Biochemist: The target is a DUF7668 domain-containing protein: MQRPSLDAAEADIIAFARAWVRFAAQHGLDEALGLIDRRDSDPPWSEAFVRAMSDDHFGDCQTCVITDPDAFSDLGVFAYRYNDDSGFAVDHDLAMNHQRSDFTAQFVFSKTPHGYAIYLEDIHVL

The starting nanobody, numbered sequentially, is: QVQLVESGGGSVQPGGSLRLSCVVSGYTSSHYFTGWFRQVPGKGLEWVSGIRVPNGKTYYADSVKGRFTISQDNAKNTVYLQMNSLKPEDTAMYYCAAVNPGHIISFRNFYWGKGTQVTVSS

Computed backbone of the complex, before any changes:
């Protein structure tokens, strides 16, 4: 999965986020996390942690996993350019546990001299 | 205001056991998620275990399943982490954390204790 270049259009930033979510659905969150960057200040993301944090939201969810976004036609994806041109925030709505959910993955795309550094900032209900 | 106070850390040999306690006070809701995280100096934070209060549903990271047990005593507003079969790689600062229930599962909204040191060494 190829990262967007620094001269990429907003659409390419969005396409990466969607491709990442699709990859996470197909290969699992732990494998997908290996394709992006991690800071010491980031949440301790893992499949088990996300499942533990999201289980109650679905009521009787036995396994809460990111579901292929292409199975749903109405999942929102939005990019927000930072005013100082340092990068983008991207919100990608999630399907989870094989159903629509209220969860959104939030990414940060930060410009560096060598391309974008890409972080999973949060998974939250909007 | 929410406060979390950890205790029970210490030094132990490999194969030994420790029991951590976390007293939780100041919540406005009777329902919350609480658990344990740990950090080795120079490394990122690692989630260890969690429990939903009051229903008692428990969750574990794969690295501790079968060795650690989280439990609660609601009369004391206390959550416990029983750590058995301790290994040198379990050496870390252990933090108790809690988050209000609701529509937000956000790491930024956790309340944190000050931590208790666990050291496993021969």
């Amino acid at each position: 999965m190829q990262r967007p270049s620094l001269d990429a259009a907003e659409a390419d930033i969005i396409a990466f986020a969607r491709a990442w979510v699709r990859f996470a659905a197909q290969h699992g969150l732990d494998e997908a996390l290996g394709l992006i960057d991690r800071r010491d200040s980031d949440p301790p993301w893992s499949e088990a942690f996300v499942r533990a944090m999201s289980d109650d939201h679905f009521g009787d969810c036995q396994t809460c996993v990111i579901t292929d976004p292409d199975a749903f036609s109405d999942l929102g994806v939005f990019a927000y350019r930072y005013n100082d041109d340092s990068g983008f925030a991207v919100d990608h709505d999630l399907a989870m546990n094989h159903q629509r959910s209220d969860f959104t993955a939030q990414f940060v795309f930060s410009k560096t001299p060598h391309g974008y550094a890409i972080y999973l900032e949060d998974i939250h209900v909007l | 205001q929410v406060q979390l106070v950890e205790s029970g850390g210490g030094s132990v040999q490999p194969g030994g056991s420790l029991r951590l306690s976390c007293v939780v006070s100041g919540y406005t809701s009777s329902h919350y998620f609480t658990g344990w995280f740990r950090q080795v100096p120079g490394k990122g934070l690692e989630w260890v275990s969690g429990i939903r209060v009051p229903n008692g549903k428990t969750y574990y990271a794969d690295s501790v399943k079968g060795r650690f047990t989280i439990s609660q005593d609601n009369a004391k507003n206390t959550v416990y982490l029983q750590m058995n079969s301790l290994k040198p790689e379990d050496t870390a600062m252990y933090y108790c954390a809690a988050v209000n229930p609701g529509h937000i599962i956000s790491f930024r909204n956790f309340y944190w204790g000050k931590g208790t040191q666990v050291t496993v060494s021969s």

Structural biologist: All structures and binding outcomes here are computed, not measured.

Biochemist: The binder's Tyr59, in CDR2, lies against target Ala52 and Asp55, hydrogen-bonding to the latter. Is predicted binding better after Tyr59Asp, or not?

Structural biologist: No, it's worse. Asp59 keeps only the Ala52 contact, and its negative charge probably repels Asp55. The starting design remains the template, the best so far, on which each candidate is built.

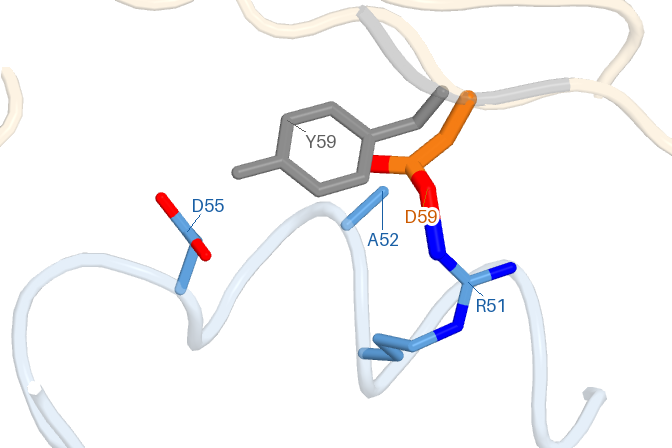
Tyr59Asp, with the old side chain gray, the new one orange, and target Arg51, Ala52 and Asp55 blue. In every panel, a dashed line is a polar contact in that particular model; the description keeps to bonds found in a majority of the models.

Biochemist: Binder Arg52 hydrogen-bonds to the target's Ala52 backbone and forms a salt bridge with Asp56; Ile105, in CDR3, touches target Met53, Ser54 and Phe103. Is Arg52Trp with Ile105Leu a gain or a loss?

Structural biologist: A predicted gain, so this becomes the template. Trp52 keeps the backbone bond and rests against Asp56, while Leu105 trades Ser54 for target Val50 and Ile123. Leucine may fit this hydrophobic patch better, but either substitution could be responsible.

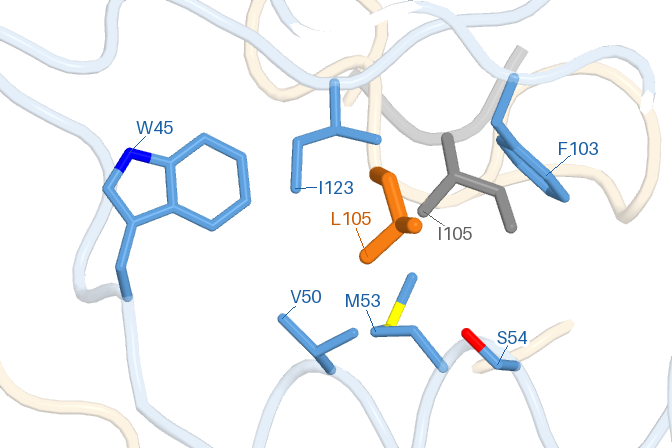
Ile105Leu among target Trp45, Val50, Met53, Ser54, Phe103 and Ile123.

Biochemist: The binder's Tyr59 bonds to target Asp55, and its CDR3 Phe107 rests on target Pro43 and Pro44. What would you expect from Tyr59Phe with Phe107Ser?

Structural biologist: I'd expect weaker binding. Phe59 adds contact with target Gln62 but lacks the hydrogen-bonding hydroxyl, and the small Ser107 reaches only Pro43. Both losses plausibly matter.

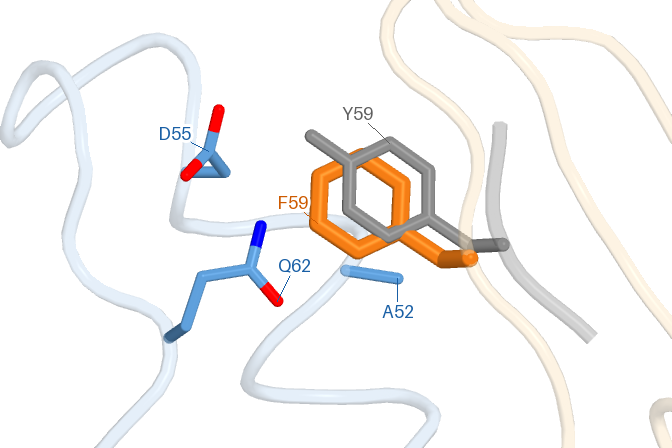
Tyr59Phe beside target Ala52, Asp55 and Gln62.

Biochemist: Binder Leu105 occupies the hydrophobic patch, and Ser106 pairs backbone to backbone with target Ile123. Might Leu105Ile with Ser106Met bind more poorly?

Structural biologist: Yes, poorer binding is expected. Ile105 loses target Val50 and Ile123, while Met106 meets target His124 without the backbone bond. This stretch of CDR3 seems less well seated.

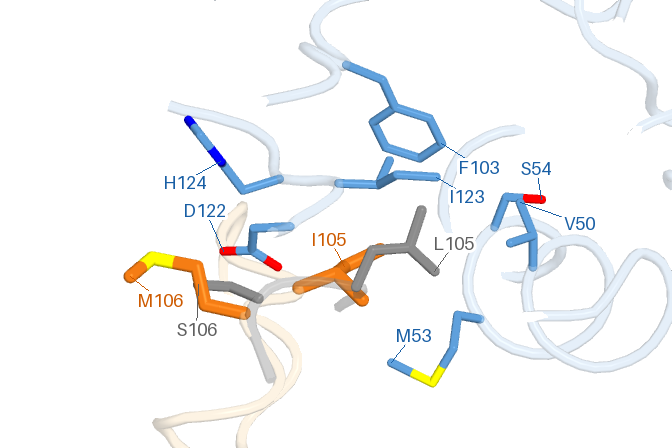
Leu105Ile and Ser106Met near target Val50, Met53, Phe103, Ile123 and His124.

Biochemist: Binder Ile104 contacts target Met53 and Phe103, and Tyr59 covers target Ala52 and Asp55. Is binding better after Tyr59Asn with Ile104Met?

Structural biologist: No, it's predicted to be worse. Asn59 still hydrogen-bonds to Asp55 but no longer packs against it, and Met104 merely grazes target His124 and Val125. Reduced packing at either site could explain it.

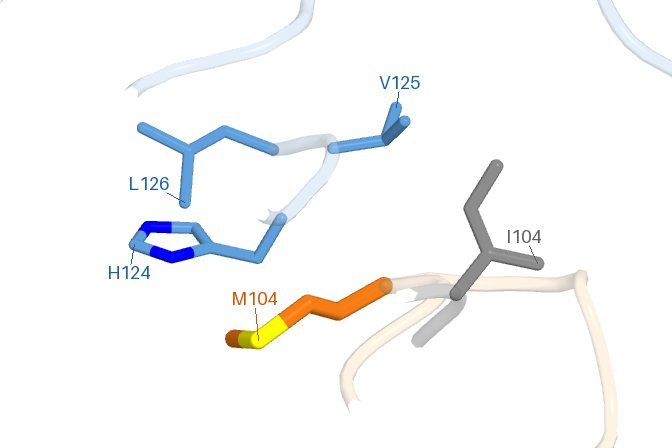
Ile104Met near target His124, Val125 and Leu126, with the old binder overlaid on the new pose.

Biochemist: Take binder Tyr59, on target Asp55, and Phe107, on the target's prolines, again. Is Tyr59His with Phe107Tyr a gain or a loss?

Structural biologist: Seemingly a loss, as modelled. Both new rings keep their predecessors' contacts, so those don't explain it. The framework may contribute, since binder Gly44 and Leu45 lose backbone hydrogen bonds to target Asp40 and Arg38.

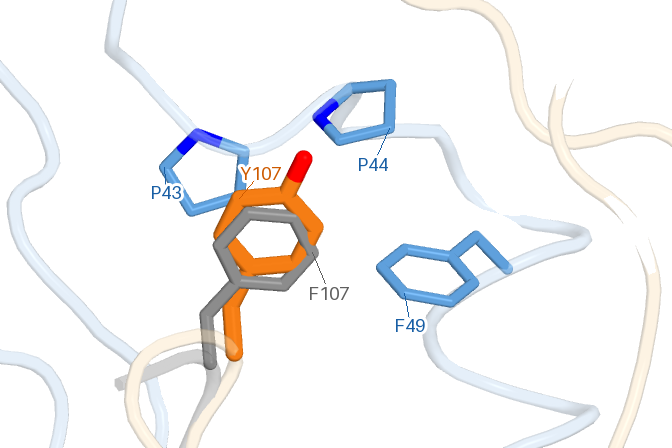
Phe107Tyr beside target Pro43, Pro44 and Phe49.

Biochemist: Binder Leu105 touches target Val50, Met53, Phe103 and Ile123, and Arg108 forms a salt bridge with target Asp122. What should Leu105Asn with Arg108Gly do to binding, if anything?

Structural biologist: Weaken it greatly, by the prediction. Polar Asn105 leaves the patch for target His124, and Gly108 makes no lasting contact. CDR3 probably loses a hydrophobic anchor and a charged one together.

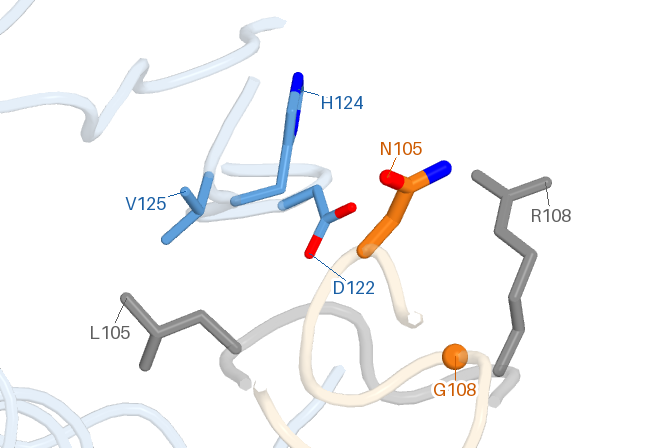
Leu105Asn and Arg108Gly near target Asp122, His124 and Val125, with the old binder overlaid on the new pose.

Biochemist: In the binder's CDR1, His31 hydrogen-bonds to target Asp56, while Phe107 in CDR3 covers the target's prolines. Might His31Asn with Phe107Met bind less well?

Structural biologist: Yes, that is the prediction. Asn31 has no stable partner, although Met107 keeps both prolines and adds target Phe49. The missing bond may contribute, as may a lost salt bridge between binder Lys57 and target Asp60.

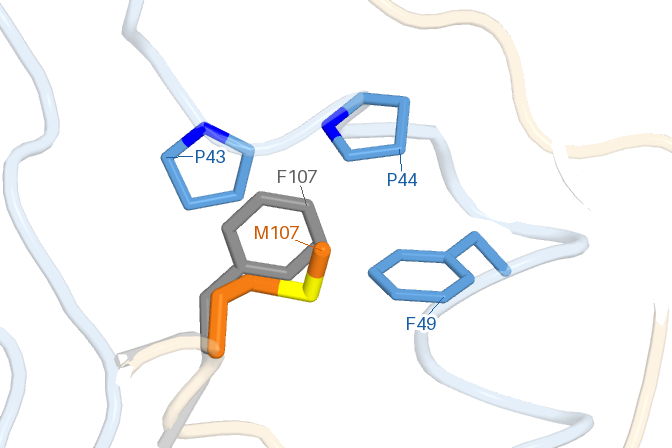
Phe107Met beside target Pro43, Pro44 and Phe49.

Biochemist: The binder's Phe110, in CDR3, sits against target Phe49 and Met53. Is binding better after Phe110Trp, or not?

Structural biologist: It's computed to be worse. Trp110 touches the same residues, so the contacts offer no explanation; perhaps the larger ring fits less comfortably.

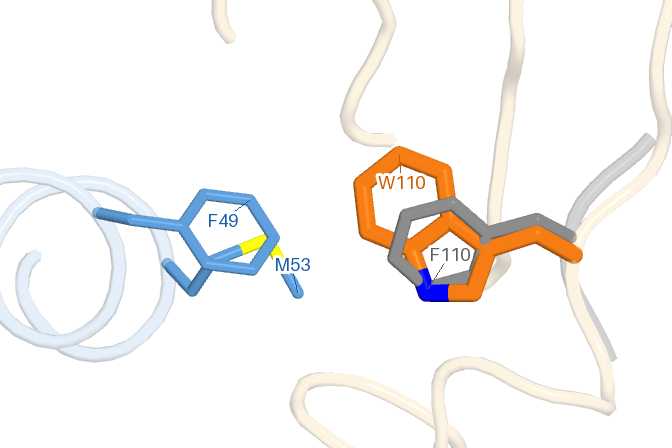
Phe110Trp with target Phe49 and Met53.

Biochemist: And Phe110Tyr, changing that same ring on target Phe49 and Met53: a gain or a loss?

Structural biologist: A predicted loss. Tyr110 retains only Met53. Tyrosine and tryptophan both add bulk and a polar group, which suggests that this spot prefers a plain phenyl ring.

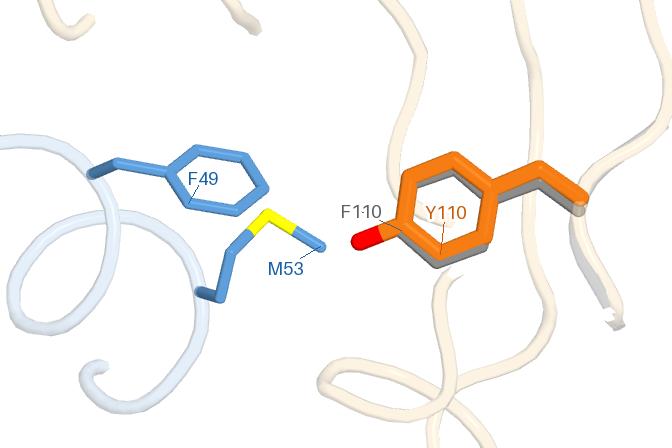
Phe110Tyr with target Phe49 and Met53.

Biochemist: Given binder His31's hydrogen bond to target Asp56, what would you expect His31Trp to do to binding?

Structural biologist: I'd expect it to weaken. Trp31 keeps the bond and even adds packing against Asp56. The cost may lie elsewhere: binder Leu45 loses its bond to target Arg38, and Phe110 parts from target Phe49.

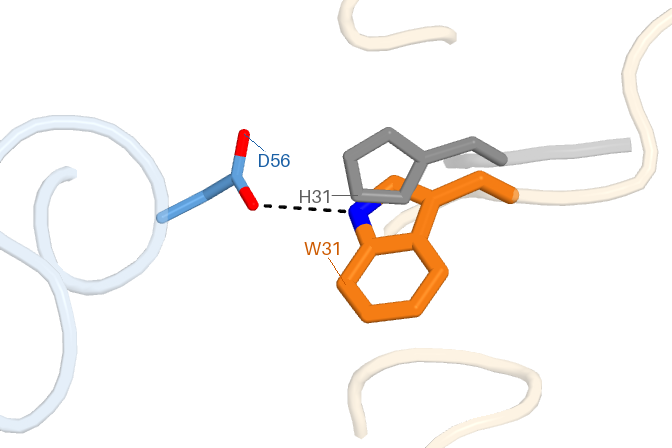
His31Trp beside target Asp56.

Biochemist: Binder Trp52 engages target Ala52 and Asp56, and Phe110 meets target Phe49 and Met53. Might Trp52Asp with Phe110Ile bind more poorly?

Structural biologist: Yes, far poorer binding is expected. No reliable bound arrangement emerges, so the new contacts are unknown. Placing a carboxylate near Asp56 while removing two aromatic side chains is a plausible cause.

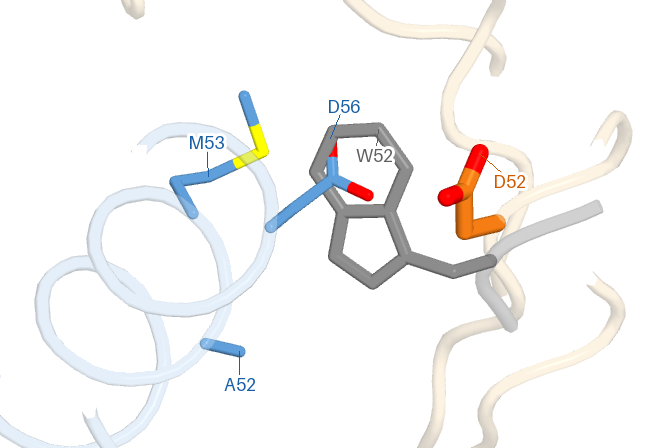
Trp52Asp with target Ala52, Met53 and Asp56.

Biochemist: The binder's Phe33, in CDR1, leans on target Ala52 and Met53. Is binding better after Phe33Leu?

Structural biologist: No, it's modelled as worse. Leu33 keeps Met53 but loses Ala52, and binder Lys57, Leu105 and Phe110 also lose some packing. The broad ring probably covers this target helix better.

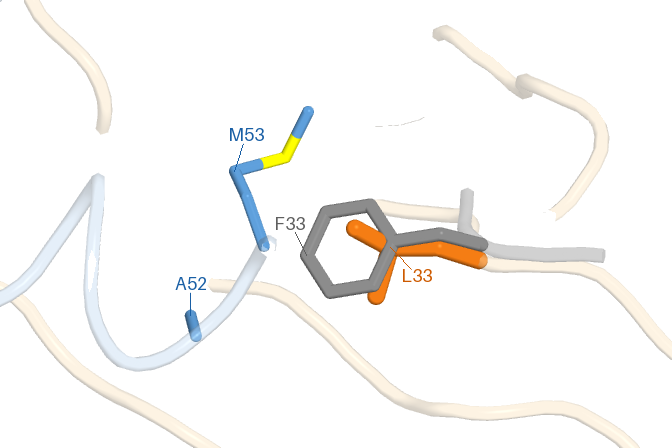
Phe33Leu beside target Ala52 and Met53.

Biochemist: Binder Phe33 and Phe110 share target Met53. Is combining Phe33Leu with Phe110Tyr a gain or a loss?

Structural biologist: A large predicted loss. Leu33 holds only Met53, and Tyr110 just brushes target Phe49 and Met53. Binder His31 and Trp52 also lose their hydrogen bonds, suggesting that the two phenylalanines help position neighboring polar contacts.

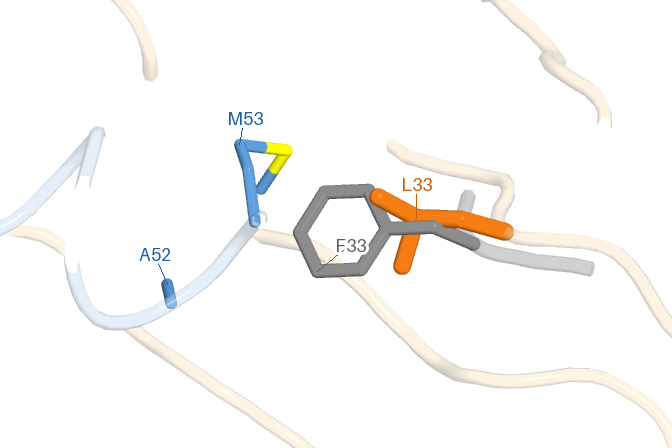
Phe33Leu in the double substitution, with target Ala52 and Met53.

Biochemist: Binder Trp52 bonds to the target's Ala52 backbone and lies against Asp56. What would Trp52Val do to binding, if anything?

Structural biologist: Weaken it, the prediction says. Val52 still touches Asp56, but the bond is gone. Unlike arginine or tryptophan, valine has no side-chain donor, which probably matters here.

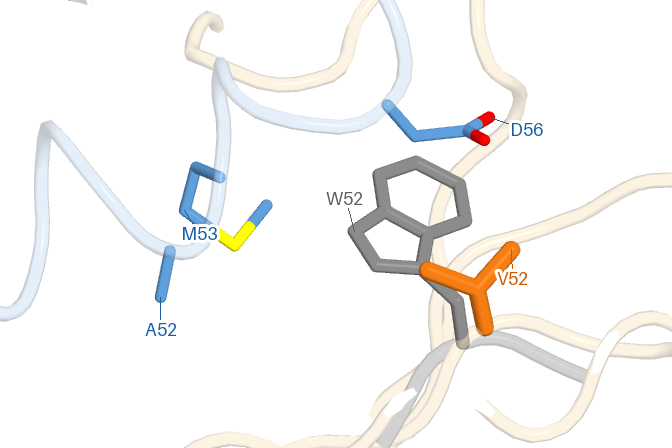
Trp52Val beside target Ala52, Met53 and Asp56.

Biochemist: Binder Ile104 rests on target Met53 and Phe103. Might Ile104Gly bind more poorly?

Structural biologist: No; it's predicted to bind far better, and becomes the template. Gly104 only skims target Val125 and Leu126, but binder Leu105 gains a backbone-to-backbone hydrogen bond with Val125, while giving up target Val50 and Ile123. Binder Ser106 and Asn55 gain bonds to target Asp122 and Asp56, respectively. Glycine's small size and flexibility probably let CDR3 settle against the target's strand.

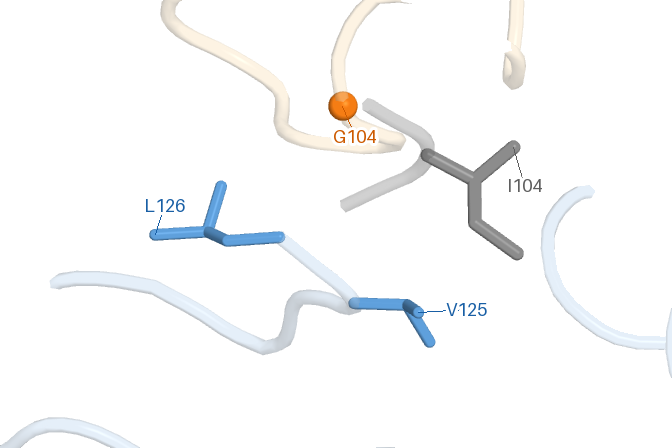
Ile104Gly near target Val125 and Leu126, with the old binder overlaid on the new pose.

Biochemist: Which candidate is best overall?

Structural biologist: That one, carrying Arg52Trp, Ile104Gly and Ile105Leu. It has a confidently modelled interface and far better predicted binding than the start. Its sequence is: QVQLVESGGGSVQPGGSLRLSCVVSGYTSSHYFTGWFRQVPGKGLEWVSGIWVPNGKTYYADSVKGRFTISQDNAKNTVYLQMNSLKPEDTAMYYCAAVNPGHGLSFRNFYWGKGTQVTVSS

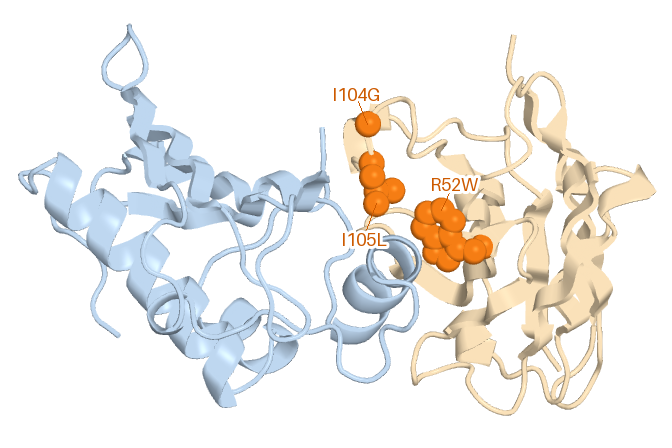
The final complex, with the target pale blue, the binder pale orange and side chains that differ from the start as orange spheres.

Biochemist: So what does this target want from a binder?

Structural biologist: The predictions favor aromatic cover for the target's Phe49, Ala52 and Met53, with phenylalanine at binder positions 33 and 110. Framework Phe37 and Trp47 also pack there, though neither is varied, and binder Phe107 covers the target's prolines.

The target's acidic residues suit hydrogen-bond donors and positive charges: binder His31, Trp52, Lys57 and Tyr59 around target Asp55 and Asp56, and binder Ser106 and Arg108 at target Asp122. In CDR3, the favored arrangement is glycine at 104 beside a hydrophobic residue at 105, although the case for Leu105, Phe107 and Arg108 rests on paired substitutions.

The predictions argue against acidic side chains facing the target's aspartates, smaller aliphatic replacements at binder positions 33 and 52, and bulkier rings at 31 and 110.